# Redesigning a minibinder for a DUF985 protein

The target was a DUF985 domain-containing protein from Pleosporales.

Target sequence: MSSIHGLSTKLTPIYPSSSSATPEESPATQSLISSLNLQKHIEGGYFAELDRNPLLIPNPFLQSDNGEEEVKRTAQKPLSGDDAVRNASTSIYYMLSRGEPQGNFHRNKGRTIHTLISGRGRYVLIHADEPGTPKRVESFVVGMDFAAGEKSVWVVEGGKYKASFLLEGAEGERLLISETVIPGFEYSDHDFLTLEGFRKIVTPEQAEELEWLVRES

Starting binder: SEKLTREEEYFIFYMQMFLMRYFETGDSEIAERLREEYAGASPRNQELAEKLFEKFRRQHEERQRRR

Co-folded model of the target and the binder:
């Protein structure tokens, strides 16, 4: 019985990622990585930036940090040029594979629109932006079986932690998607969920079931 | 495999973003930002950046051969 409302089966990895015996990527997956110039992502999986909109808008996140002077500020210039602005949007390819089967829990201040290109995966959201504890946790399948409720387009609003992992699908060993971040992605708008933070915001049962999706460092 | 600190992971992510744009565009301003980020980095992060740059350079040369 899953600790997540509405699920009957506990979430476990189909492709374990913690072993030095992690499978090599298939020739088809290697070809795709080369063709799309994909790079390993610190969250897990692979990515490549498709677009960075040169239109600059005021950074809407500056005022959200007013009362948190002790929050570590990045000294590095963002890709947009300076922290007073953001690109209006950015888009990437993102891919999970047998060799890189999960994206670990992370959060962005901006919203992300995801569009399925091929394959199947599962997402887990922690609604860290909602008041109270424990936070609401939900999960859904991304794929093309619309009659079963699978999603091919999904939006994650800013302030929510998300993780994902590869499922078996019609095309086998990959989940390939695009992500558009609004305002455009910057390193300073991103954070990983720490193990300590995770345990504070979910139930003990959810911590046990989902801890494998938390980045160890 | 080798364990990275969170700071090292974010540095790698940041450098990957600049390197992808540099090899796509050849933009001299991006090249200058890469040199600045490298020069200001710790010795460990400089080592990571060097490995990352060599990986991107090799990938770029392979793409040029294939057209």
């Amino acid at each position: 019985m899953s600790s997540i409302h509405g699920l009957s089966t506990k979430l476990t990895p189909i492709y374990p990622s913690s072993s030095s015996a992690t499978p090599e990527e298939s020739p088809a997956t290697q070809s795709l990585i080369s063709s799309l110039n994909l790079q390993k992502h610190i969250e897990g999986g692979y990515f490549a930036e498709l677009d960075r909109n040169p239109l600059l808008i005021p950074n809407p996140f500056l005022q959200s940090d007013n009362g948190e002077e002790e929050v570590k500020r990045t000294a590095q210039k963002p890709l947009s040029g300076d922290d007073a602005v953001r690109n209006a949007s950015t888009s990437i390819y993102y891919m999970l594979s047998r060799g890189e089967p999960q994206g670990n829990f992370h959060r962005n201040k901006g919203r992300t629109i995801h569009t399925l290109i091929s394959g199947r995966g599962r997402y887990v959201l922690i609604h860290a932006d909602e008041p109270g504890t424990p936070k609401r946790v939900e999960s859904f399948v991304v794929g093309m079986d619309f009659a079963a409720g699978e999603k091919s387009v999904w939006v994650v609003e800013g302030g929510k932690y998300k993780a994902s992992f590869l499922l078996e699908g019609a095309e086998g060993e990959r989940l390939l998607i695009s992500e558009t971040v609004i305002p455009g992605f910057e390193y300073s708008d991103h954070d990983f969920l720490t193990l300590e933070g995770f345990r504070k915001i979910v139930t003990p049962e959810q911590a046990e079931e989902l801890e494998w999706l938390v980045r160890e460092s | 495999s080798e364990k990275l600190t969170r700071e090292e992971e974010y540095f790698i992510f940041y450098m990957q973003m600049f390197l992808m744009r540099y090899f796509e565009t050849g933009d001299s301003e991006i090249a200058e930002r890469l040199r600045e980020e490298y020069a200001g980095a710790s010795p460990r992060n400089q080592e990571l950046a060097e490995k990352l740059f060599e990986k991107f350079r090799r990938q770029h040369e392979e793409r040029q051969r294939r057209r």

All structures and binding effects described here were predicted by computer, not measured in a laboratory.

## Round 1: R6S/F13D/Y14H/R63Y

Binder R6 only grazed the target, F13 nestled among target H41, I42, F47, F185 and Y187, and Y14 and R63 hydrogen-bonded to the target's K77 backbone and N37, respectively. Incorporating these substitutions was predicted to reduce affinity. No reliable pose emerged, possibly because aspartate brought charge into a largely hydrophobic patch.

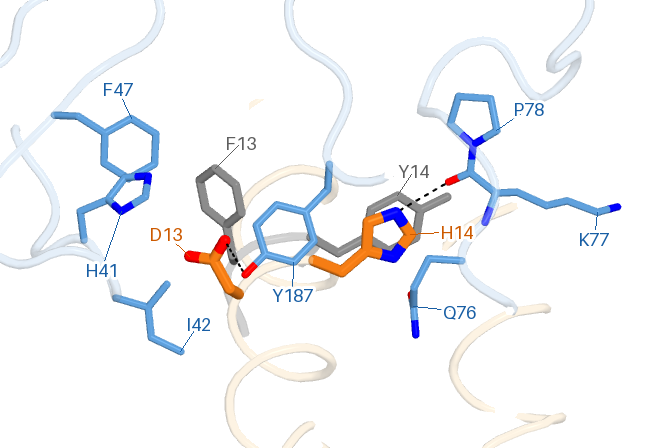
F13D and Y14H near target F47, K77 and Y187, with old side chains gray, new ones orange and target residues blue. Here and below, any dashes link polar atoms that lie close in one sampled model; the text goes by what most predictions agree on, which may be fewer bonds.

## Round 2: R6N/Q16E/Q59Y/R63S

Binder R6 was peripheral, while Q16, Q59 and R63 hydrogen-bonded to the target's K40 backbone, Q39 and N37, respectively. The combination was expected to weaken binding. The variant could not be placed confidently, perhaps because three hydrogen-bonding residues changed together.

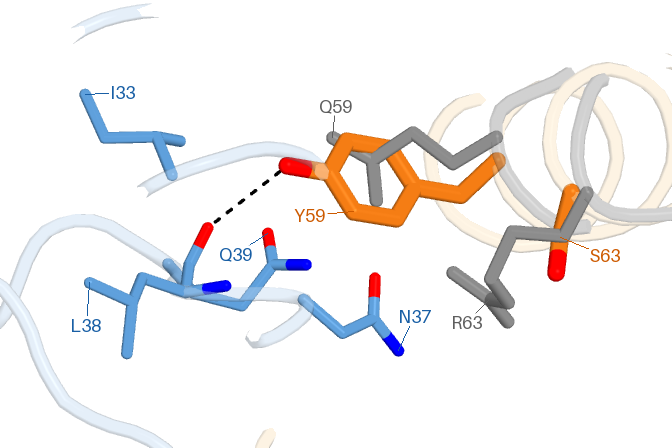
Q59Y and R63S near target N37 and Q39.

## Round 3: R33W

In the binder's second helix, R33 hydrogen-bonded to the target backbone at K77 and P78. Benchmarked against the parent sequence, R33W ranked about equally for predicted binding. Tryptophan rested against target G81 instead, suggesting that those bonds were replaceable.

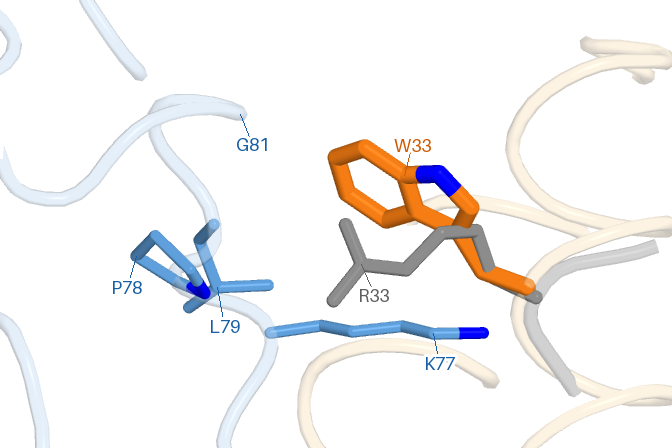
R33W near target K77, P78 and G81.

## Round 4: E9D/F13Y/F18Y/R66M

Binder E9 formed a salt bridge with target R215, F13 occupied the hydrophobic patch, and F18 and R66 met target L79 and S34. The modelled interface bound about as well as before. Three conservative substitutions kept similar contacts, and M66's loss of the S34 hydrogen bond had no evident cost.

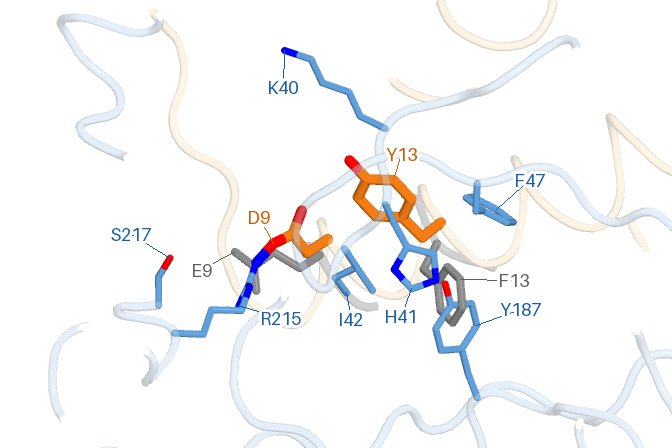
F13Y and E9D near target I42, Y187 and R215.

## Round 5: M17V/F18L/R33Q

Binder M17 touched target F47 and L79, F18 shared L79, and R33 held the neighboring target backbone. The predicted result was a binding gain, making this the parent sequence.

V17 contacted target E49 and L79, while L18 and Q33 made only glancing contact. The binder shifted, letting its R6 hydrogen-bond to the target backbone at Y187 and H190. Smaller side chains may have allowed a better fit, though none was tested alone.

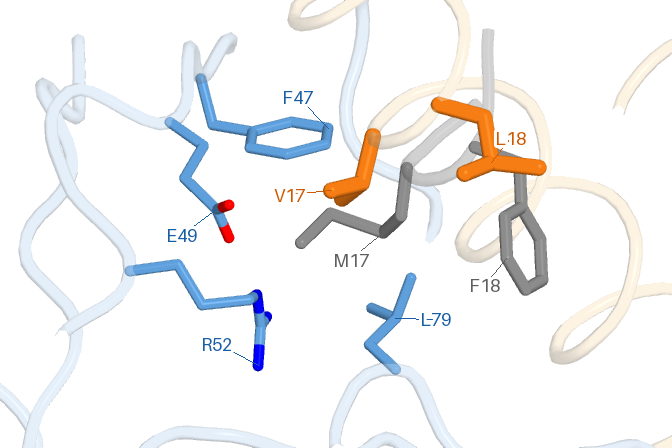
M17V and F18L near target F47, E49 and L79.

## Round 6: R6I/Y10I/F13W/Y14L

Along the binder's first helix, R6, Y10 and F13 all touched target Y187, and Y14 leaned on target L79. Incorporating the four substitutions was predicted to reduce affinity sharply. The pose shifted, and although W13 packed broadly, I6 lacked arginine's hydrogen bonds. Losing those and both tyrosines probably outweighed the new packing.

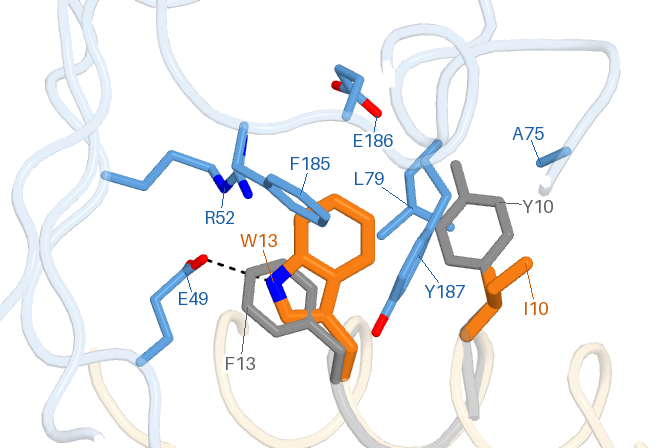
F13W and Y10I near target E49, A75 and Y187, with the old binder overlaid on the new pose.

## Round 7: F13L/E24R/Q33M

Binder F13 lay against target F47, L79, F185 and Y187, E24 had no stable partner, and Q33 brushed target K77. This set was expected to weaken binding. R24 gained a salt bridge with target E49, but binder R6 lost its bonds to the target backbone, possibly a poor trade.

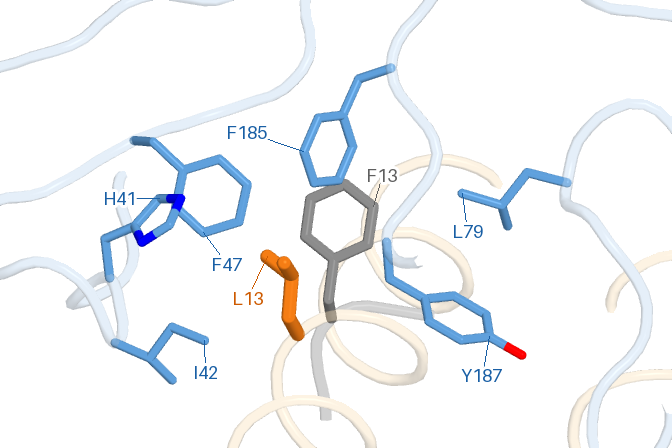
F13L near target H41, I42 and F47.

## Round 8: F13L/V17L/M20Q/R57K

Binder F13 sat in the hydrophobic patch, V17 touched target E49 and L79, M20 covered target Q39 and F47 through E49, and R57 made no lasting contact. Against the parent sequence, the variant ranked higher for predicted binding and replaced it.

In a shifted pose, L13 met target H41, I42, Y187 and F192, Q20 hydrogen-bonded to the target backbone at N37 and E49, and binder Y10 bonded to target H190. These polar contacts may have helped, but no single substitution could be credited.

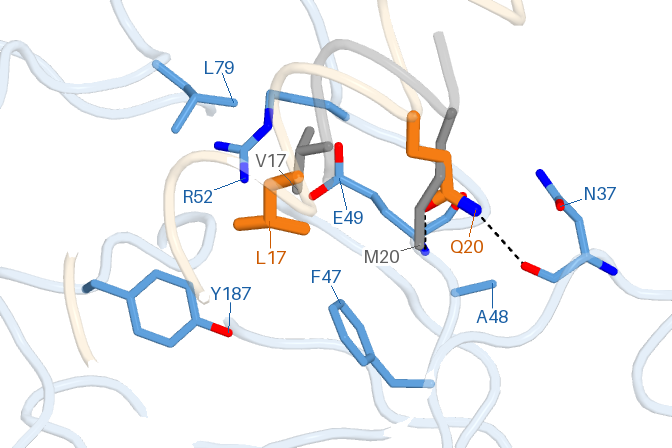
M20Q and V17L near target N37, E49 and L79.

## Round 9: R66H

Near the binder's C-terminus, R66 skimmed target S34. With R66H, the modelled interface bound much the same. Histidine found no steady partner, suggesting that this position contributed little.

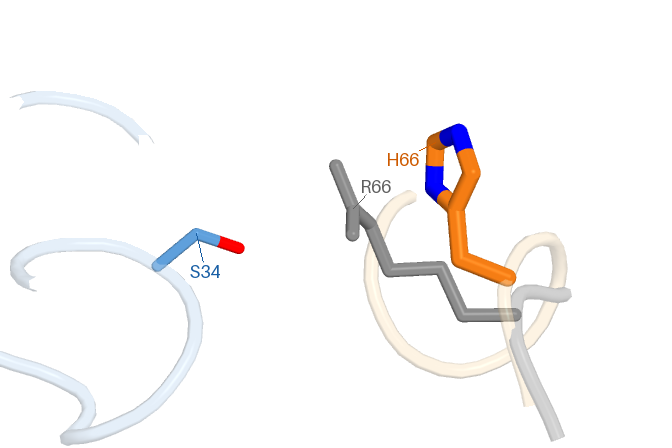
R66H near target S34.

## Round 10: E9F/Y10V/Q59Y/R63Q

Binder E9 paired with target R215, while Y10, Q59 and R63 hydrogen-bonded to target H190, Q39 and N37, respectively. The predicted result was a large binding loss relative to the parent sequence. No dependable pose remained, plausibly because phenylalanine and valine could not replace the salt bridge and tyrosine's hydrogen bonds.

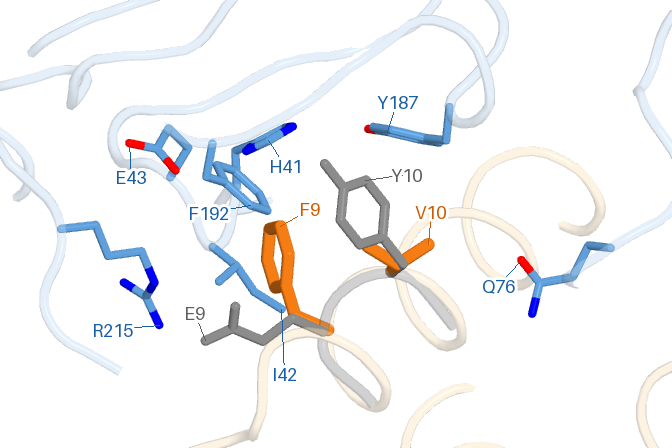
Y10V and E9F near target Y187, F192 and R215, overlaid on the parent's pose.

## Round 11: Y10H/Y14Q/L17K/Q20K

Binder Y10, Y14 and Q20 all hydrogen-bonded to the target backbone, and L17 touched target E49 and L79. Incorporating these substitutions was predicted to reduce affinity greatly. The pose became uncertain, perhaps because polar and charged replacements stripped too much hydrophobic surface from the first helix.

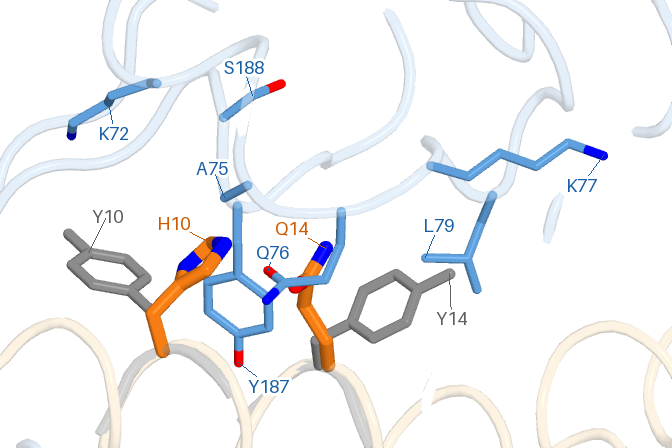
Y10H and Y14Q near target Q76, K77 and Y187, overlaid on the parent's pose.

## Round 12: L13M

Binder L13 fitted among target H41, I42, Y187 and F192. L13M was expected to weaken binding. Methionine lost the H41 contact, and binder Y10 slipped off target F192. Branched leucine may have suited this pose better than a flexible, linear chain.

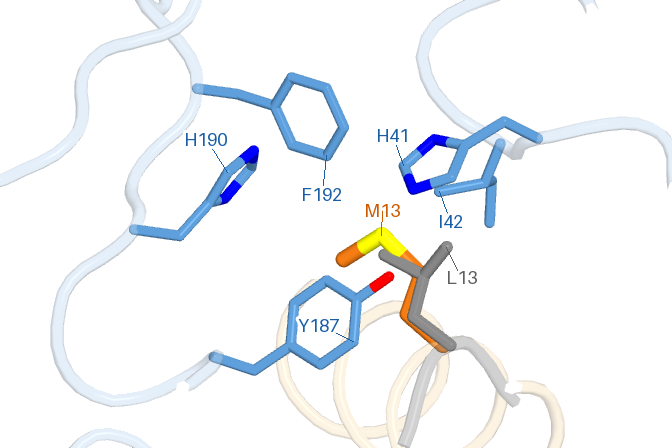
L13M near target H41, I42 and F192.

## Round 13: Y10K

Binder Y10 packed against target Y187, H190 and F192, hydrogen-bonding to H190's backbone and side chain. Benchmarked against the parent sequence, Y10K ranked far lower for predicted binding. Lysine kept only the Y187 contact, suggesting that the site depended on tyrosine's ring and hydroxyl.

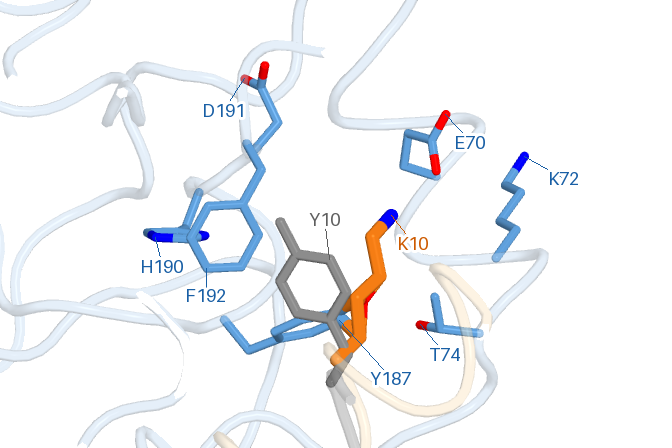
Y10K near target Y187, H190 and F192.

## Round 14: Y10L/F11Y/Q20L/R21M

Binder Y10 and Q20 supplied hydrogen bonds, F11 grazed target Q76, and R21 formed a salt bridge with target E49. The variant's modelled interface bound far worse. No convincing pose was found, probably because nonpolar replacements at 10, 20 and 21 could make none of those polar interactions.

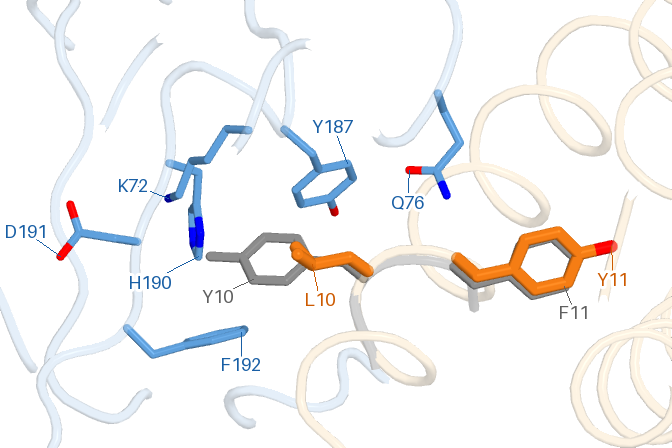
Y10L and F11Y near target Q76, Y187 and H190, overlaid on the parent's pose.

## Round 15: Y14M

Binder Y14 lay against target Q76 and L79 and hydrogen-bonded to the K77 backbone. For Y14M, the predicted result was a binding loss. Methionine touched target Q76 and Y187, which apparently did not make up for losing the hydrogen bond and L79 contact.

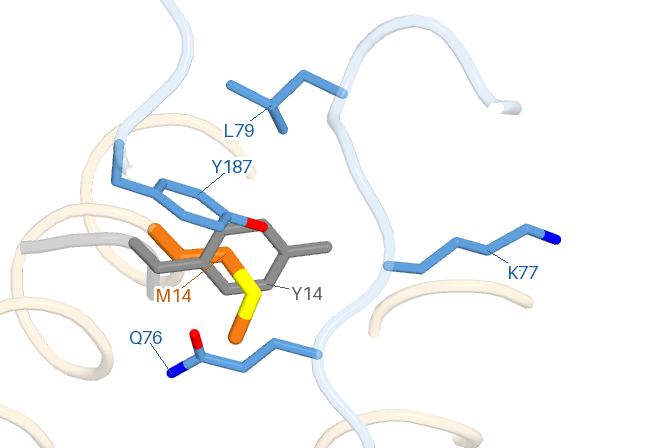
Y14M near target Q76, K77 and L79.

## Round 16: Q33M

Binder Q33 scarcely reached target K77. Incorporating Q33M was predicted to boost affinity, and the variant became the parent sequence. Methionine packed against K77, while binder L18 met target L79 and binder E37 hydrogen-bonded to target Q76. A snugger fit along this target loop likely helped. The same substitution had been part of round 7's losing combination, on a different parent.

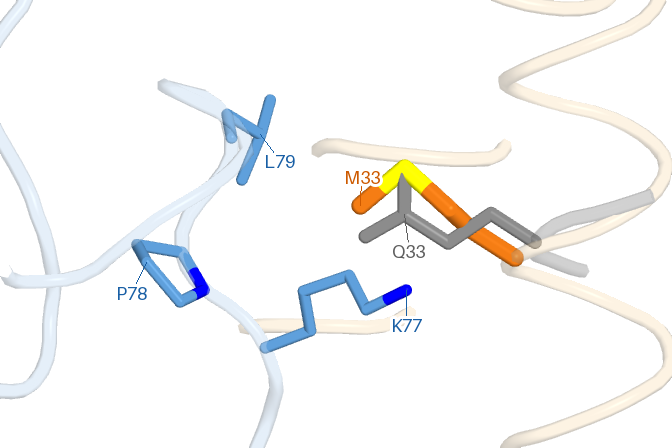
Q33M near target K77, P78 and L79.

## Round 17: K3P/Y10K/L13F/R21V

Binder K3 contacted target S217, Y10 and L13 shared target Y187 and F192, and R21 paired with target E49. The combination was expected to weaken binding. The binder adopted a different pose, with F13 against target E49, R52 and L79 and K10 hardly engaged. Losing the tyrosine anchor may have prompted the move.

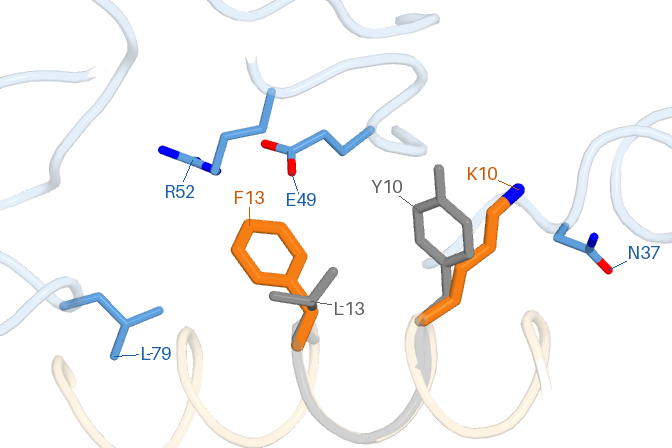
Y10K and L13F near target N37, E49 and L79, with the old binder overlaid on the new pose.

## Round 18: Y14K

Binder Y14 still held the target loop at Q76, K77 and L79. Against the parent sequence, Y14K ranked far lower for predicted binding. Lysine left those contacts and hydrogen-bonded to target Y187. A charge beside hydrophobic residues probably compounded the loss of the ring.

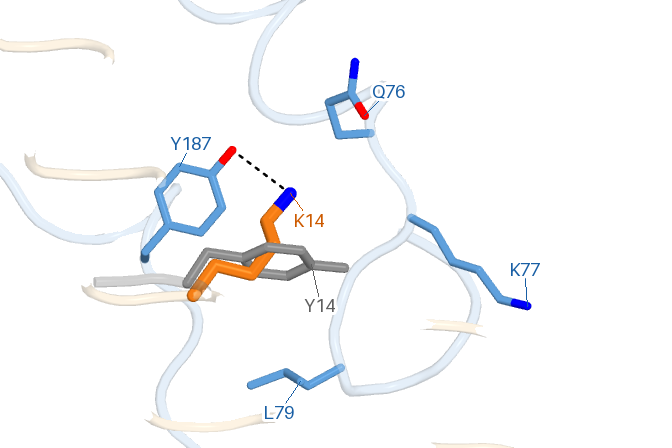
Y14K near target Q76, L79 and Y187.

## The final design

The best design came from round 16: SEKLTREEEYFILYMQLLLQRYFETGDSEIAEMLREEYAGASPRNQELAEKLFEKFKRQHEERQRRR

It carried F13L/M17L/F18L/M20Q/R33M/R57K and ranked far above the starting binder for predicted binding.

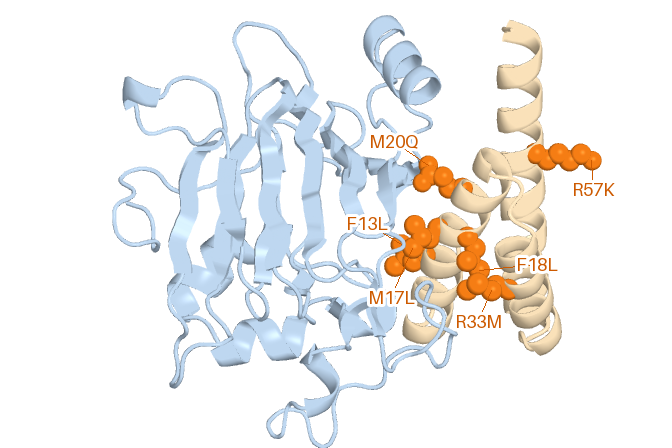
The final complex, with the target pale blue, the binder pale orange and side chains that differ from the start as orange spheres.

## What this target wants

The predictions favored two tyrosines on the binder's first helix: Y10 against target Y187, H190 and F192, and Y14 against the target's Q76–L79 loop. Each combined ring packing with hydrogen bonding. Single substitutions also favored leucine over methionine at binder position 13, beside target H41 and I42, and methionine over glutamine at 33, beside target K77.

Evidence for binder L17 and L18 against target L79, and for Q20 bonding to the target backbone, came only from combined substitutions. The best design also had salt bridges from binder E9 and R21 to target R215 and E49, whereas binder position 66 tolerated change.

The predictions argued against lysine at 10 or 14, methionine at 14 and, less certainly, aspartate at 13 or removing several polar contacts at once.